# Tuning a nanobody against an archaeal DUF2110 protein

Target, a DUF2110 family protein from Archaea: MTSNQYVAIAWEGSREESLPLQAILRTEGYVFTVEENEDFISIEVQIENESIRQLRDDVDALLVHFSSLED

Starting binder, a nanobody (VHH): QVQLAESGGGLVQAGGSLRLSCAASGRTDLIHSMGWFRQAPGKERDFVAGIRVASGTTYYADSVKGRFTITRDNYKNTLYLQMDSLKPEDTAVYYCKGYVALPYPGVYLVVWGQGTLVTVSS

A model of the two together, with the target as the first chain:
Amino acid sequence: MTSNQYVAIAWEGSREESLPLQAILRTEGYVFTVEENEDFISIEVQIENESIRQLRDDVDALLVHFSSLED
Amino acid sequence: QVQLAESGGGLVQAGGSLRLSCAASGRTDLIHSMGWFRQAPGKERDFVAGIRVASGTTYYADSVKGRFTITRDNYKNTLYLQMDSLKPEDTAVYYCKGYVALPYPGVYLVVWGQGTLVTVSS
């Protein structure tokens, strides 16, 4: 019955904005990819958990990191 | 919640045409952008085409430029991929992808459809 649940969260922004985010993602051990476009950076974070409740908690933690980057 | 459902896949001869559809349901007002990806057997999932909902700006992988056309009917919340001049190398499972706005600037939930198989015979 129970299987792994997956969520991907994408972020878009400037190269300058992306640098502190990338550092946080590396430090916290997230699995993510970075695509560099001429005008913007796209980051996609992959989150996996056996529990939907835990998956939601993991996503909420990630979103806190995103919100901490606002000036 | 946003759900995506693809349809229109099938068997077609090389040189033929096929149109894929991706119907979006749920909070479709939150969809920022959508796209098509494909995965051939034993290969990674590759970008095919994308569209930004608000501006209508479209993007294409080099391998499909001039042969494939992405469009979106905003009233029906349906994404289309018109595939012309099909080649055997276009054989793959085609997936619809959506980027759904979250209440954080520049942050989106990624949503995938289940896929629809396209087979191009020689």
């Amino acid at each position: 019955m129970t299987s792994n649940q997956y969520v991907a969260i994408a972020w878009e922004g400037s190269r300058e904005e992306s640098l502190p985010l990338q550092a946080i993602l590396r430090t916290e051990g997230y699995v993510f990819t970075v695509e560099e476009n001429e005008d913007f950076i796209s980051i996609e974070v992959q989150i996996e958990n056996e529990s939907i409740r835990q998956l939601r908690d993991d996503v909420d933690a990630l979103l806190v990191h995103f919100s901490s980057l606002e000036d | 919640q946003v759900q995506l459902a693809e349809s229109g896949g099938g068997l077609v001869q090389a040189g033929g045409s096929l149109r894929l559809s991706c119907a979006a349901s749920g909070r479709t007002d939150l969809i920022h952008s959508m796209g098509w990806f494909r995965q051939a057997p034993g290969k990674e999932r590759d970008f095919v085409a994308g569209i930004r909902v608000a501006s209508g700006t479209t993007y294409y992988a080099d391998s499909v430029k001039g042969r494939f056309t992405i469009t979106r009917d905003n009233y029906k919340n349906t994404l289309y991929l018109q595939m012309d001049s099909l080649k055997p190398e276009d054989t793959a499972v085609y997936y619809c992808k959506g980027y759904v706005a979250l209440p954080y600037p520049g942050v989106y939930l990624v949503v995938w459809g289940q896929g629809t198989l396209v087979t191009v015979s020689s």

Residues are numbered sequentially along each chain, not by an antibody scheme. All structures and binding effects here are computed, not measured.

The site centers on a target strand running from V7 to G13. The binder's CDR3 lies alongside it, with G106, Y108 and V110 making backbone hydrogen bonds to target E12, A10 and A8. Binder Y104 and V107 rest against a target helix bearing L63, F66 and S67, while binder R52 and K97 form salt bridges with target E12 and E44.

Each design is built from, and compared with, the best one so far, called the working design.

## 1. G106E/V107M

Q: In CDR3, G106 bonds to the backbone of target E12, and V107 leans on target F66. Does G106E/V107M improve predicted binding?

A: No, it is predicted to bind worse and is dropped. M107 reaches target L63 as well as F66. E106 keeps the backbone bond but brings a negative charge near target E17, and that repulsion may outweigh the added nonpolar contact.

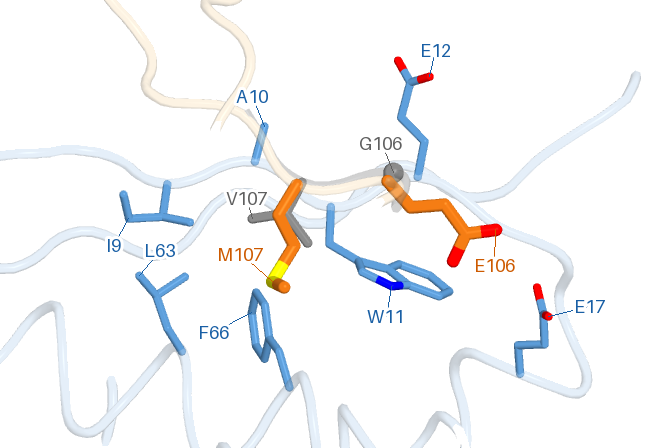
G106E/V107M near target E12, E17, L63 and F66, with old side chains in gray, new ones in orange and target residues in blue. Only one of the repeated predictions is pictured each time, with dashes for its possible hydrogen bonds; the description keeps to bonds found in a majority of the models.

## 2. R52P/L102V

Q: R52 in CDR2 forms a salt bridge with target E12, while L102 in CDR3 grazes target I9 and L63. Should we expect R52P/L102V to boost binding?

A: No, expect a steep decline, so the starting design stays. Neither new residue holds on to the target, and binder Y108 loses its contact with target E12. The missing salt bridge is a likely cause, and proline may also distort CDR2.

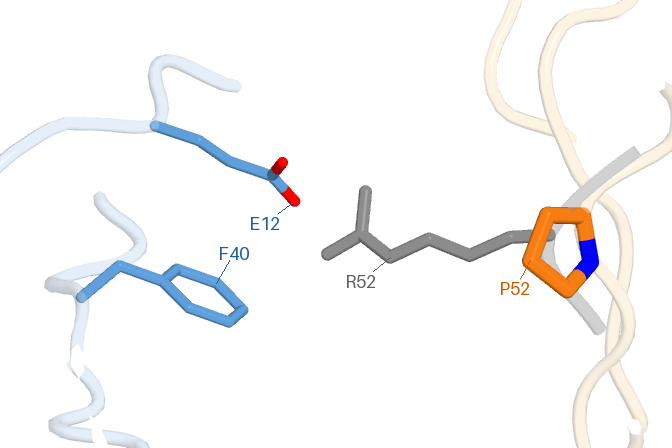
R52P beside target E12 and F40.

## 3. T57R/Y99K/Y108F

Q: T57 in CDR2 has no lasting target contact. In CDR3, Y99 touches target A10, and Y108 lies over A10 and E12, bonding to the A10 backbone. Does T57R/Y99K/Y108F weaken or strengthen predicted binding?

A: It strengthens predicted binding and becomes the working design. R57 forms salt bridges with target loop residues E38 and D39, and nearby binder Y59 now engages target N37 and D39. K99 keeps the A10 contact, adding a salt bridge to target E12 and a hydrogen bond to S42. F108 does what tyrosine did. Positive charge probably suits this acidic surface, though no single substitution can take the credit.

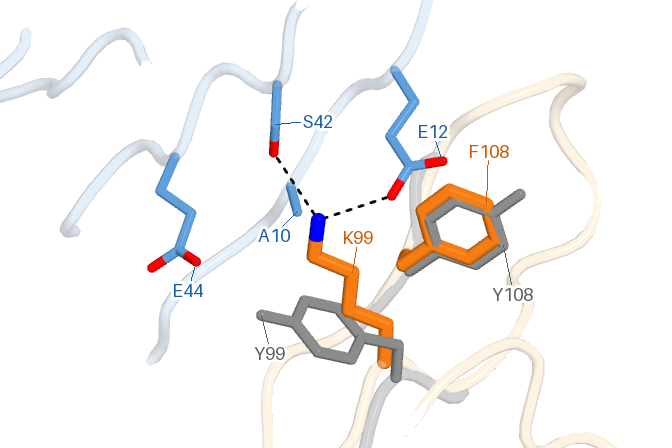
Y99K and Y108F among target A10, E12, S42 and E44.

## 4. G106K

Q: G106 holds target E12 through its backbone alone. If G106K were adopted, would it be worth keeping?

A: Yes, predicted binding improves, and K106 joins the working design. Lysine retains the backbone bond and adds a salt bridge to target E17. Because this substitution is made alone, it is good evidence that a positive charge suits the spot where design 1 put a negative one.

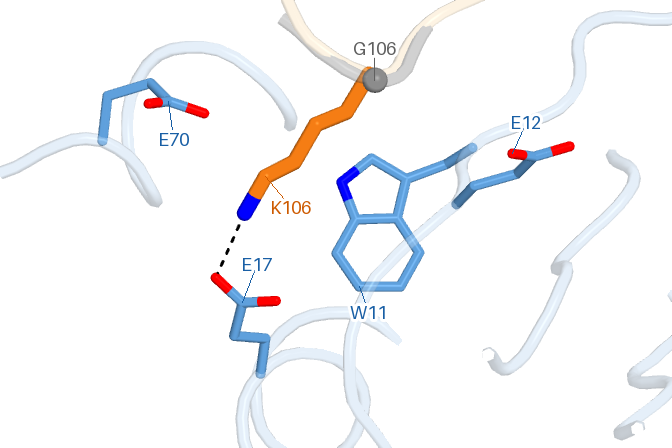
G106K near target W11, E12, E17 and E70.

## 5. F108D

Q: F108 covers target A10 and E12 and bonds to the A10 backbone. Does F108D make the modelled binder hold the target better?

A: No, it is predicted to bind far worse, and F108 stays. D108 keeps the backbone bond but loses the ring's packing. The binder shifts, breaking the salt bridges from its R52 to target E12 and from its R57 to target E38. A short, negative side chain is probably a poor cover for this strand.

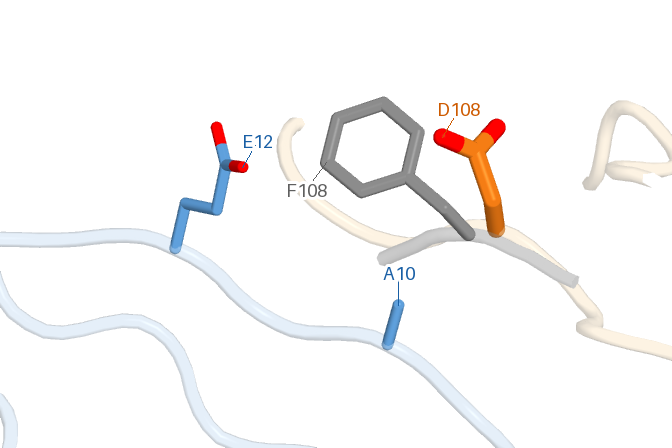
F108D over target A10 and E12.

## 6. R52W/K99E/L102S

Q: R52 and K99 both pair with target E12. R52 also touches target F40, K99 contacts target A10 and S42, and L102 brushes target I9. Should we expect a boost from R52W/K99E/L102S?

A: No, expect a large decline, so none is kept. W52 and S102 find no stable partner, and E99 sits near the like charge of target E44. The binder moves, and its R57 leaves target E38 and D39. Losing positive charge around E12 while adding repulsion plausibly explains the drop.

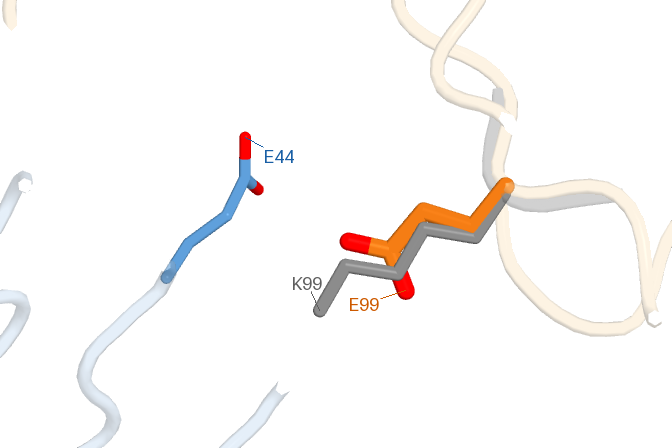
K99E near target E44, with the earlier binder laid onto the new pose.

## 7. Y59W

Q: Y59 in CDR2 lies along target N37, E38, D39 and F40, with a hydrogen bond to D39. Does Y59W weaken or strengthen binding?

A: Neither; predicted binding is steady, and Y59 stays. Tryptophan keeps the hydrogen bond and the same contacts except E38. Either aromatic side chain, each able to donate a hydrogen bond, seems to serve.

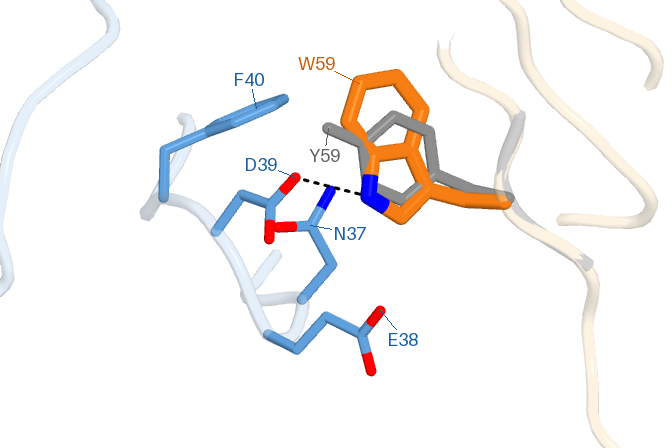
Y59W against target N37, E38, D39 and F40.

## 8. H32Y/F108L/L109H

Q: H32 in CDR1 only grazes target E12. F108 covers target A10 and E12, and its neighbor L109 lightly touches target V7, A8 and I9. Would H32Y/F108L/L109H be worth adopting?

A: No, predicted binding declines sharply, and the design is set aside. The binder cannot be placed reliably on the target, so there are no new contacts to interpret. Losing the ring at 108 may contribute, as in design 5, but any of these substitutions could be responsible.

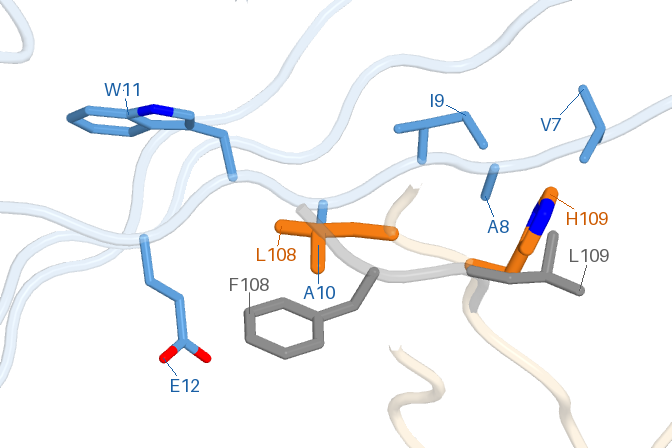
F108L and L109H along target V7 to E12, with the variant laid onto the earlier design's pose.

## 9. R57G/Y59F/L109Q

Q: R57 pairs with target E38 and D39, Y59 lies along the same loop, and L109 skims target V7 to I9. Does R57G/Y59F/L109Q give better predicted binding?

A: No, it is predicted to bind worse and is not carried forward. Q109 still only skims the strand, while G57 and F59 both let go of the target. Glycine has no charge and phenylalanine no hydroxyl to offer target D39, so the lost hold on this loop is the likely cost.

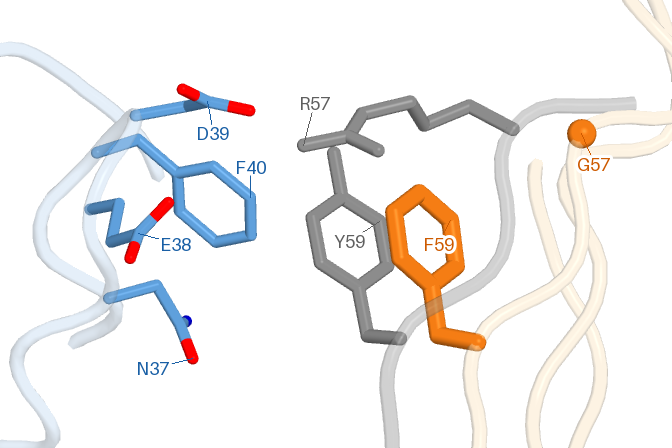
R57G and Y59F beside target N37, E38, D39 and F40.

## 10. R52K

Q: R52 pairs with target E12 and rests against target F40. Should we expect R52K to boost binding?

A: No, expect essentially no change, and R52 stays. Lysine keeps both interactions. Binder H32 gains a hydrogen bond to target E12, while binder Y59 slips off target N37 and E38. A long, positive side chain appears to matter more than which one it is.

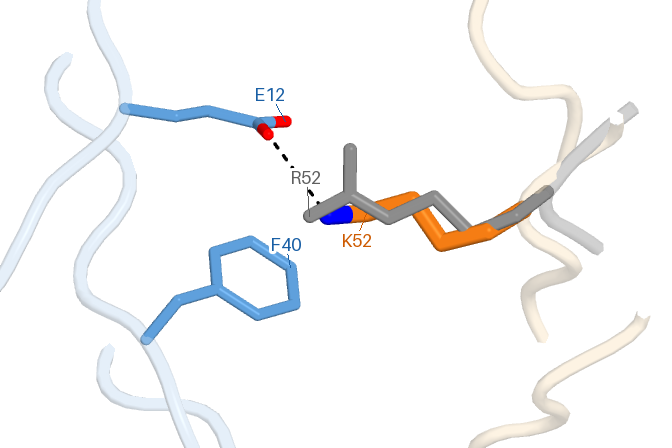
R52K beside target E12 and F40.

## 11. K106M

Q: K106 bonds to the backbone of target E12 and forms a salt bridge with target E17. Does K106M weaken or strengthen binding?

A: It greatly weakens predicted binding, so K106 stays. Methionine settles among target I9, W11, L63 and F66, and its backbone bond moves from E12 to A10. The binder shifts with it, and its R52 leaves target F40 and its R57 target E38. The nonpolar side chain seems to pull CDR3 out of register, at a cost the new packing cannot repay.

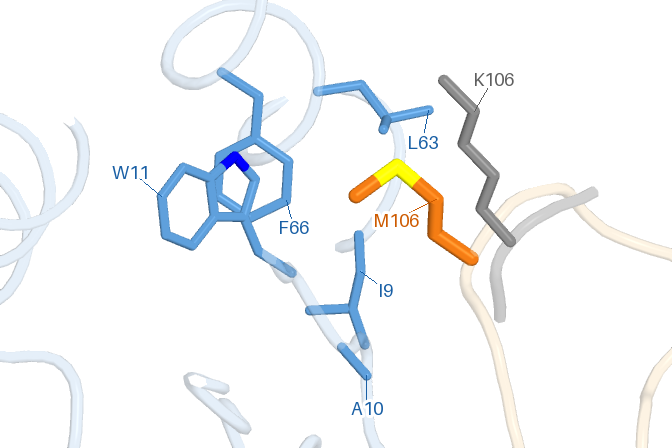
K106M among target I9, A10, W11, L63 and F66, with the earlier binder laid onto the new pose.

## 12. P105T/L109Y

Q: In CDR3, P105 rests on target E70, and L109 has only light contact with target V7 to I9. If P105T/L109Y were adopted, would it be worth keeping?

A: No, predicted binding falls steeply, and both are discarded. Y109 presses against target V7 and I9, but T105 loses E70, and binder L102 replaces Y104 against target L63. These small changes do not readily explain so large a drop; proline may help hold CDR3 in shape.

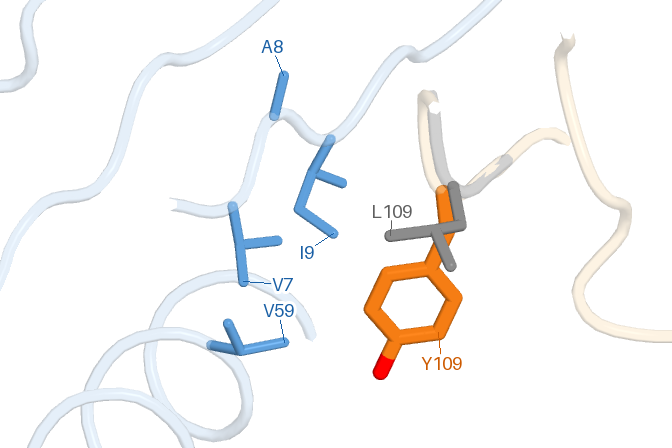
L109Y near target V7, A8, I9 and V59.

## 13. Y59E/Y104F/V107F

Q: Y59 lies along target N37 to F40, while Y104 and V107 in CDR3 touch target L63 and F66, respectively. Does Y59E/Y104F/V107F improve modelled binding?

A: No, it is predicted to bind far worse, and the working design stands. F104 keeps L63, and F107 spreads across target W11, L63 and F66. However, E59 retains only a faint contact with target N37, binder P105 leaves target E70, and binder V110 leaves target E44. Glutamate probably suits the acidic loop poorly, and the bulk at 107 may displace CDR3.

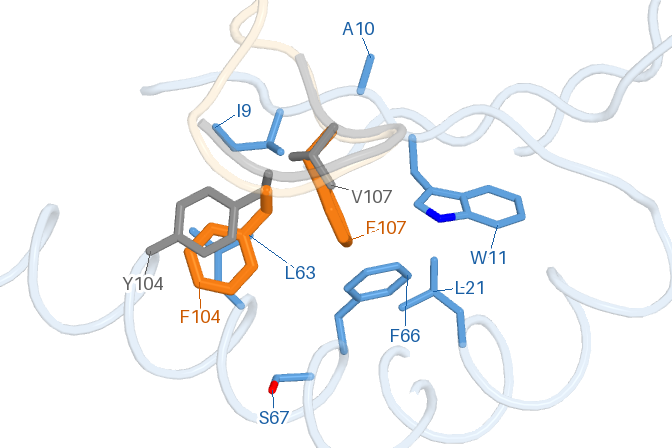
Y104F and V107F near target I9, W11, L63, F66 and S67.

## 14. K106R/V107S

Q: K106 pairs with target E17 and bonds to the target E12 backbone, and V107 leans on target F66. Should we expect a boost from K106R/V107S?

A: Yes, a boost is predicted, and this becomes the working design. R106 keeps lysine's interactions, lies against target W11 and E12, and adds a salt bridge to target E70. S107 only brushes the target, while binder H32 gains a hydrogen bond to target E12 and binder L102 meets target I9. Arginine's broad charged tip plausibly spans E17 and E70, although serine's share is not tested separately.

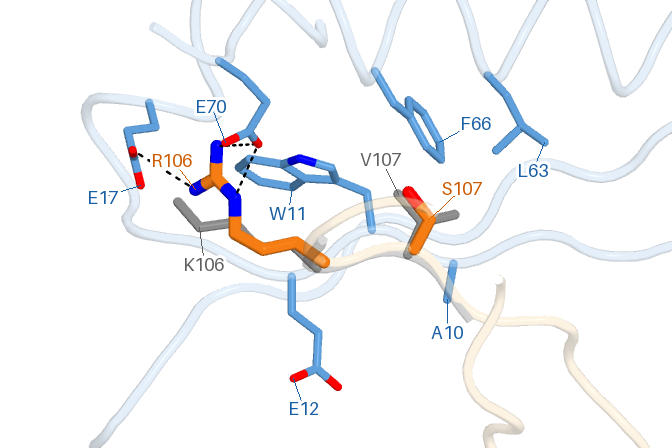
K106R and V107S near target W11, E12, E17, F66 and E70.

## 15. R52K/Y104S

Q: R52 engages target E12 and F40, and Y104 rests on target L63. Does R52K/Y104S weaken or strengthen binding?

A: Neither; predicted binding holds steady, and the working design is unchanged. K52 again keeps arginine's contacts, while S104 only grazes target L63 and S67. Since R52K alone was neutral in design 10, the ring at 104 probably contributes little.

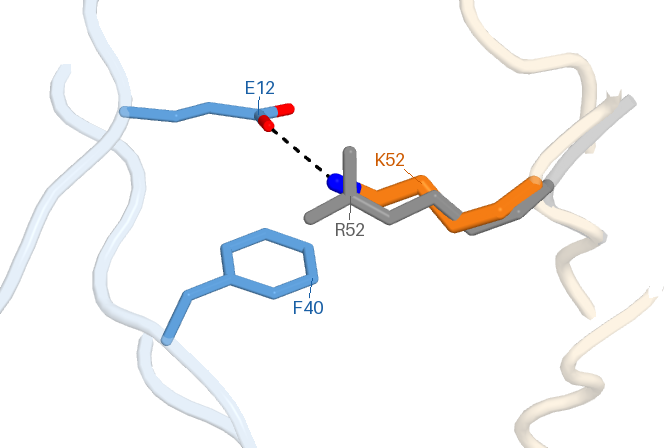
R52K next to target E12 and F40.

## 16. R52K/Y59S/R106Y

Q: R52 engages target E12 and F40, Y59 lines target N37 to F40, and R106 touches target W11 and E12 while pairing with E17 and E70. Would R52K/Y59S/R106Y be worth keeping?

A: No, predicted binding declines sharply, and none is adopted. The binder takes a different pose. K52 still pairs with target E12, but S59 merely grazes target N37. Y106 gives up the salt bridges, turns to target L63 and F66, and bonds to the A10 backbone, much like methionine in design 11. Since R52K was tolerated earlier, the other substitutions are the likelier causes.

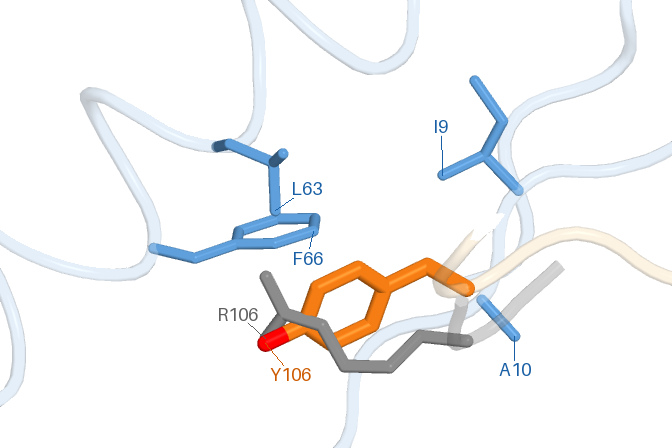
R106Y near target I9, A10, L63 and F66, with the earlier binder laid onto the new pose.

## What this target wants from a binder

Design 14 is the best overall. It carries T57R/Y99K/G106R/V107S/Y108F, is predicted to bind far better than the start, and has a confidently modelled interface.

Final sequence: QVQLAESGGGLVQAGGSLRLSCAASGRTDLIHSMGWFRQAPGKERDFVAGIRVASGRTYYADSVKGRFTITRDNYKNTLYLQMDSLKPEDTAVYYCKGKVALPYPRSFLVVWGQGTLVTVSS

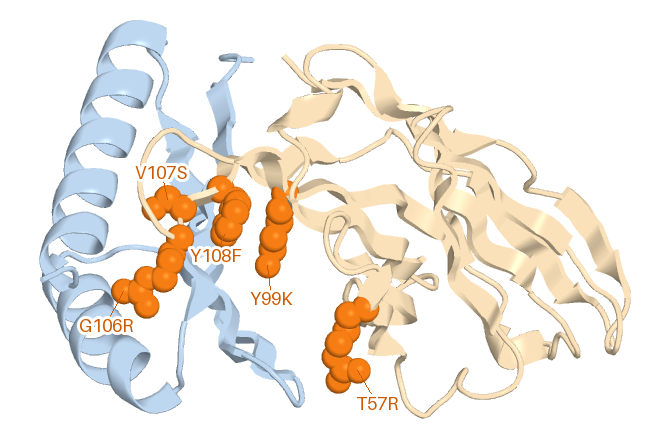
The final complex, with the target in pale blue, the binder in pale orange and side chains that differ from the start as orange spheres.

The predictions favor a CDR3 paired with the target strand through the backbones of binder 106, 108 and 110, with an aromatic ring at 108 covering target A10 and E12. Around this core they favor positive side chains facing the target's acids: arginine or lysine at 52 and lysine at 99 for E12, arginine at 57 for E38 and D39, and arginine or lysine at 106 for E17, with arginine also reaching E70. Binder K97, never varied, pairs with target E44.

At binder 59, they favor tyrosine or tryptophan, which can line target N37 to F40 and hydrogen-bond to D39. Serine is tolerated at 104 and 107, while P105 is safest left alone.

The predictions argue against acidic residues at binder 59, 99, 106 and 108, though only 108 was tested that way alone. They also argue against trading the charge at 106 for a large nonpolar side chain. Designs that put bulkier residues at 106 or 107 against target L63 and F66 all had weaker predicted binding, so extra contact there is a poor exchange for charge pairing and strand register.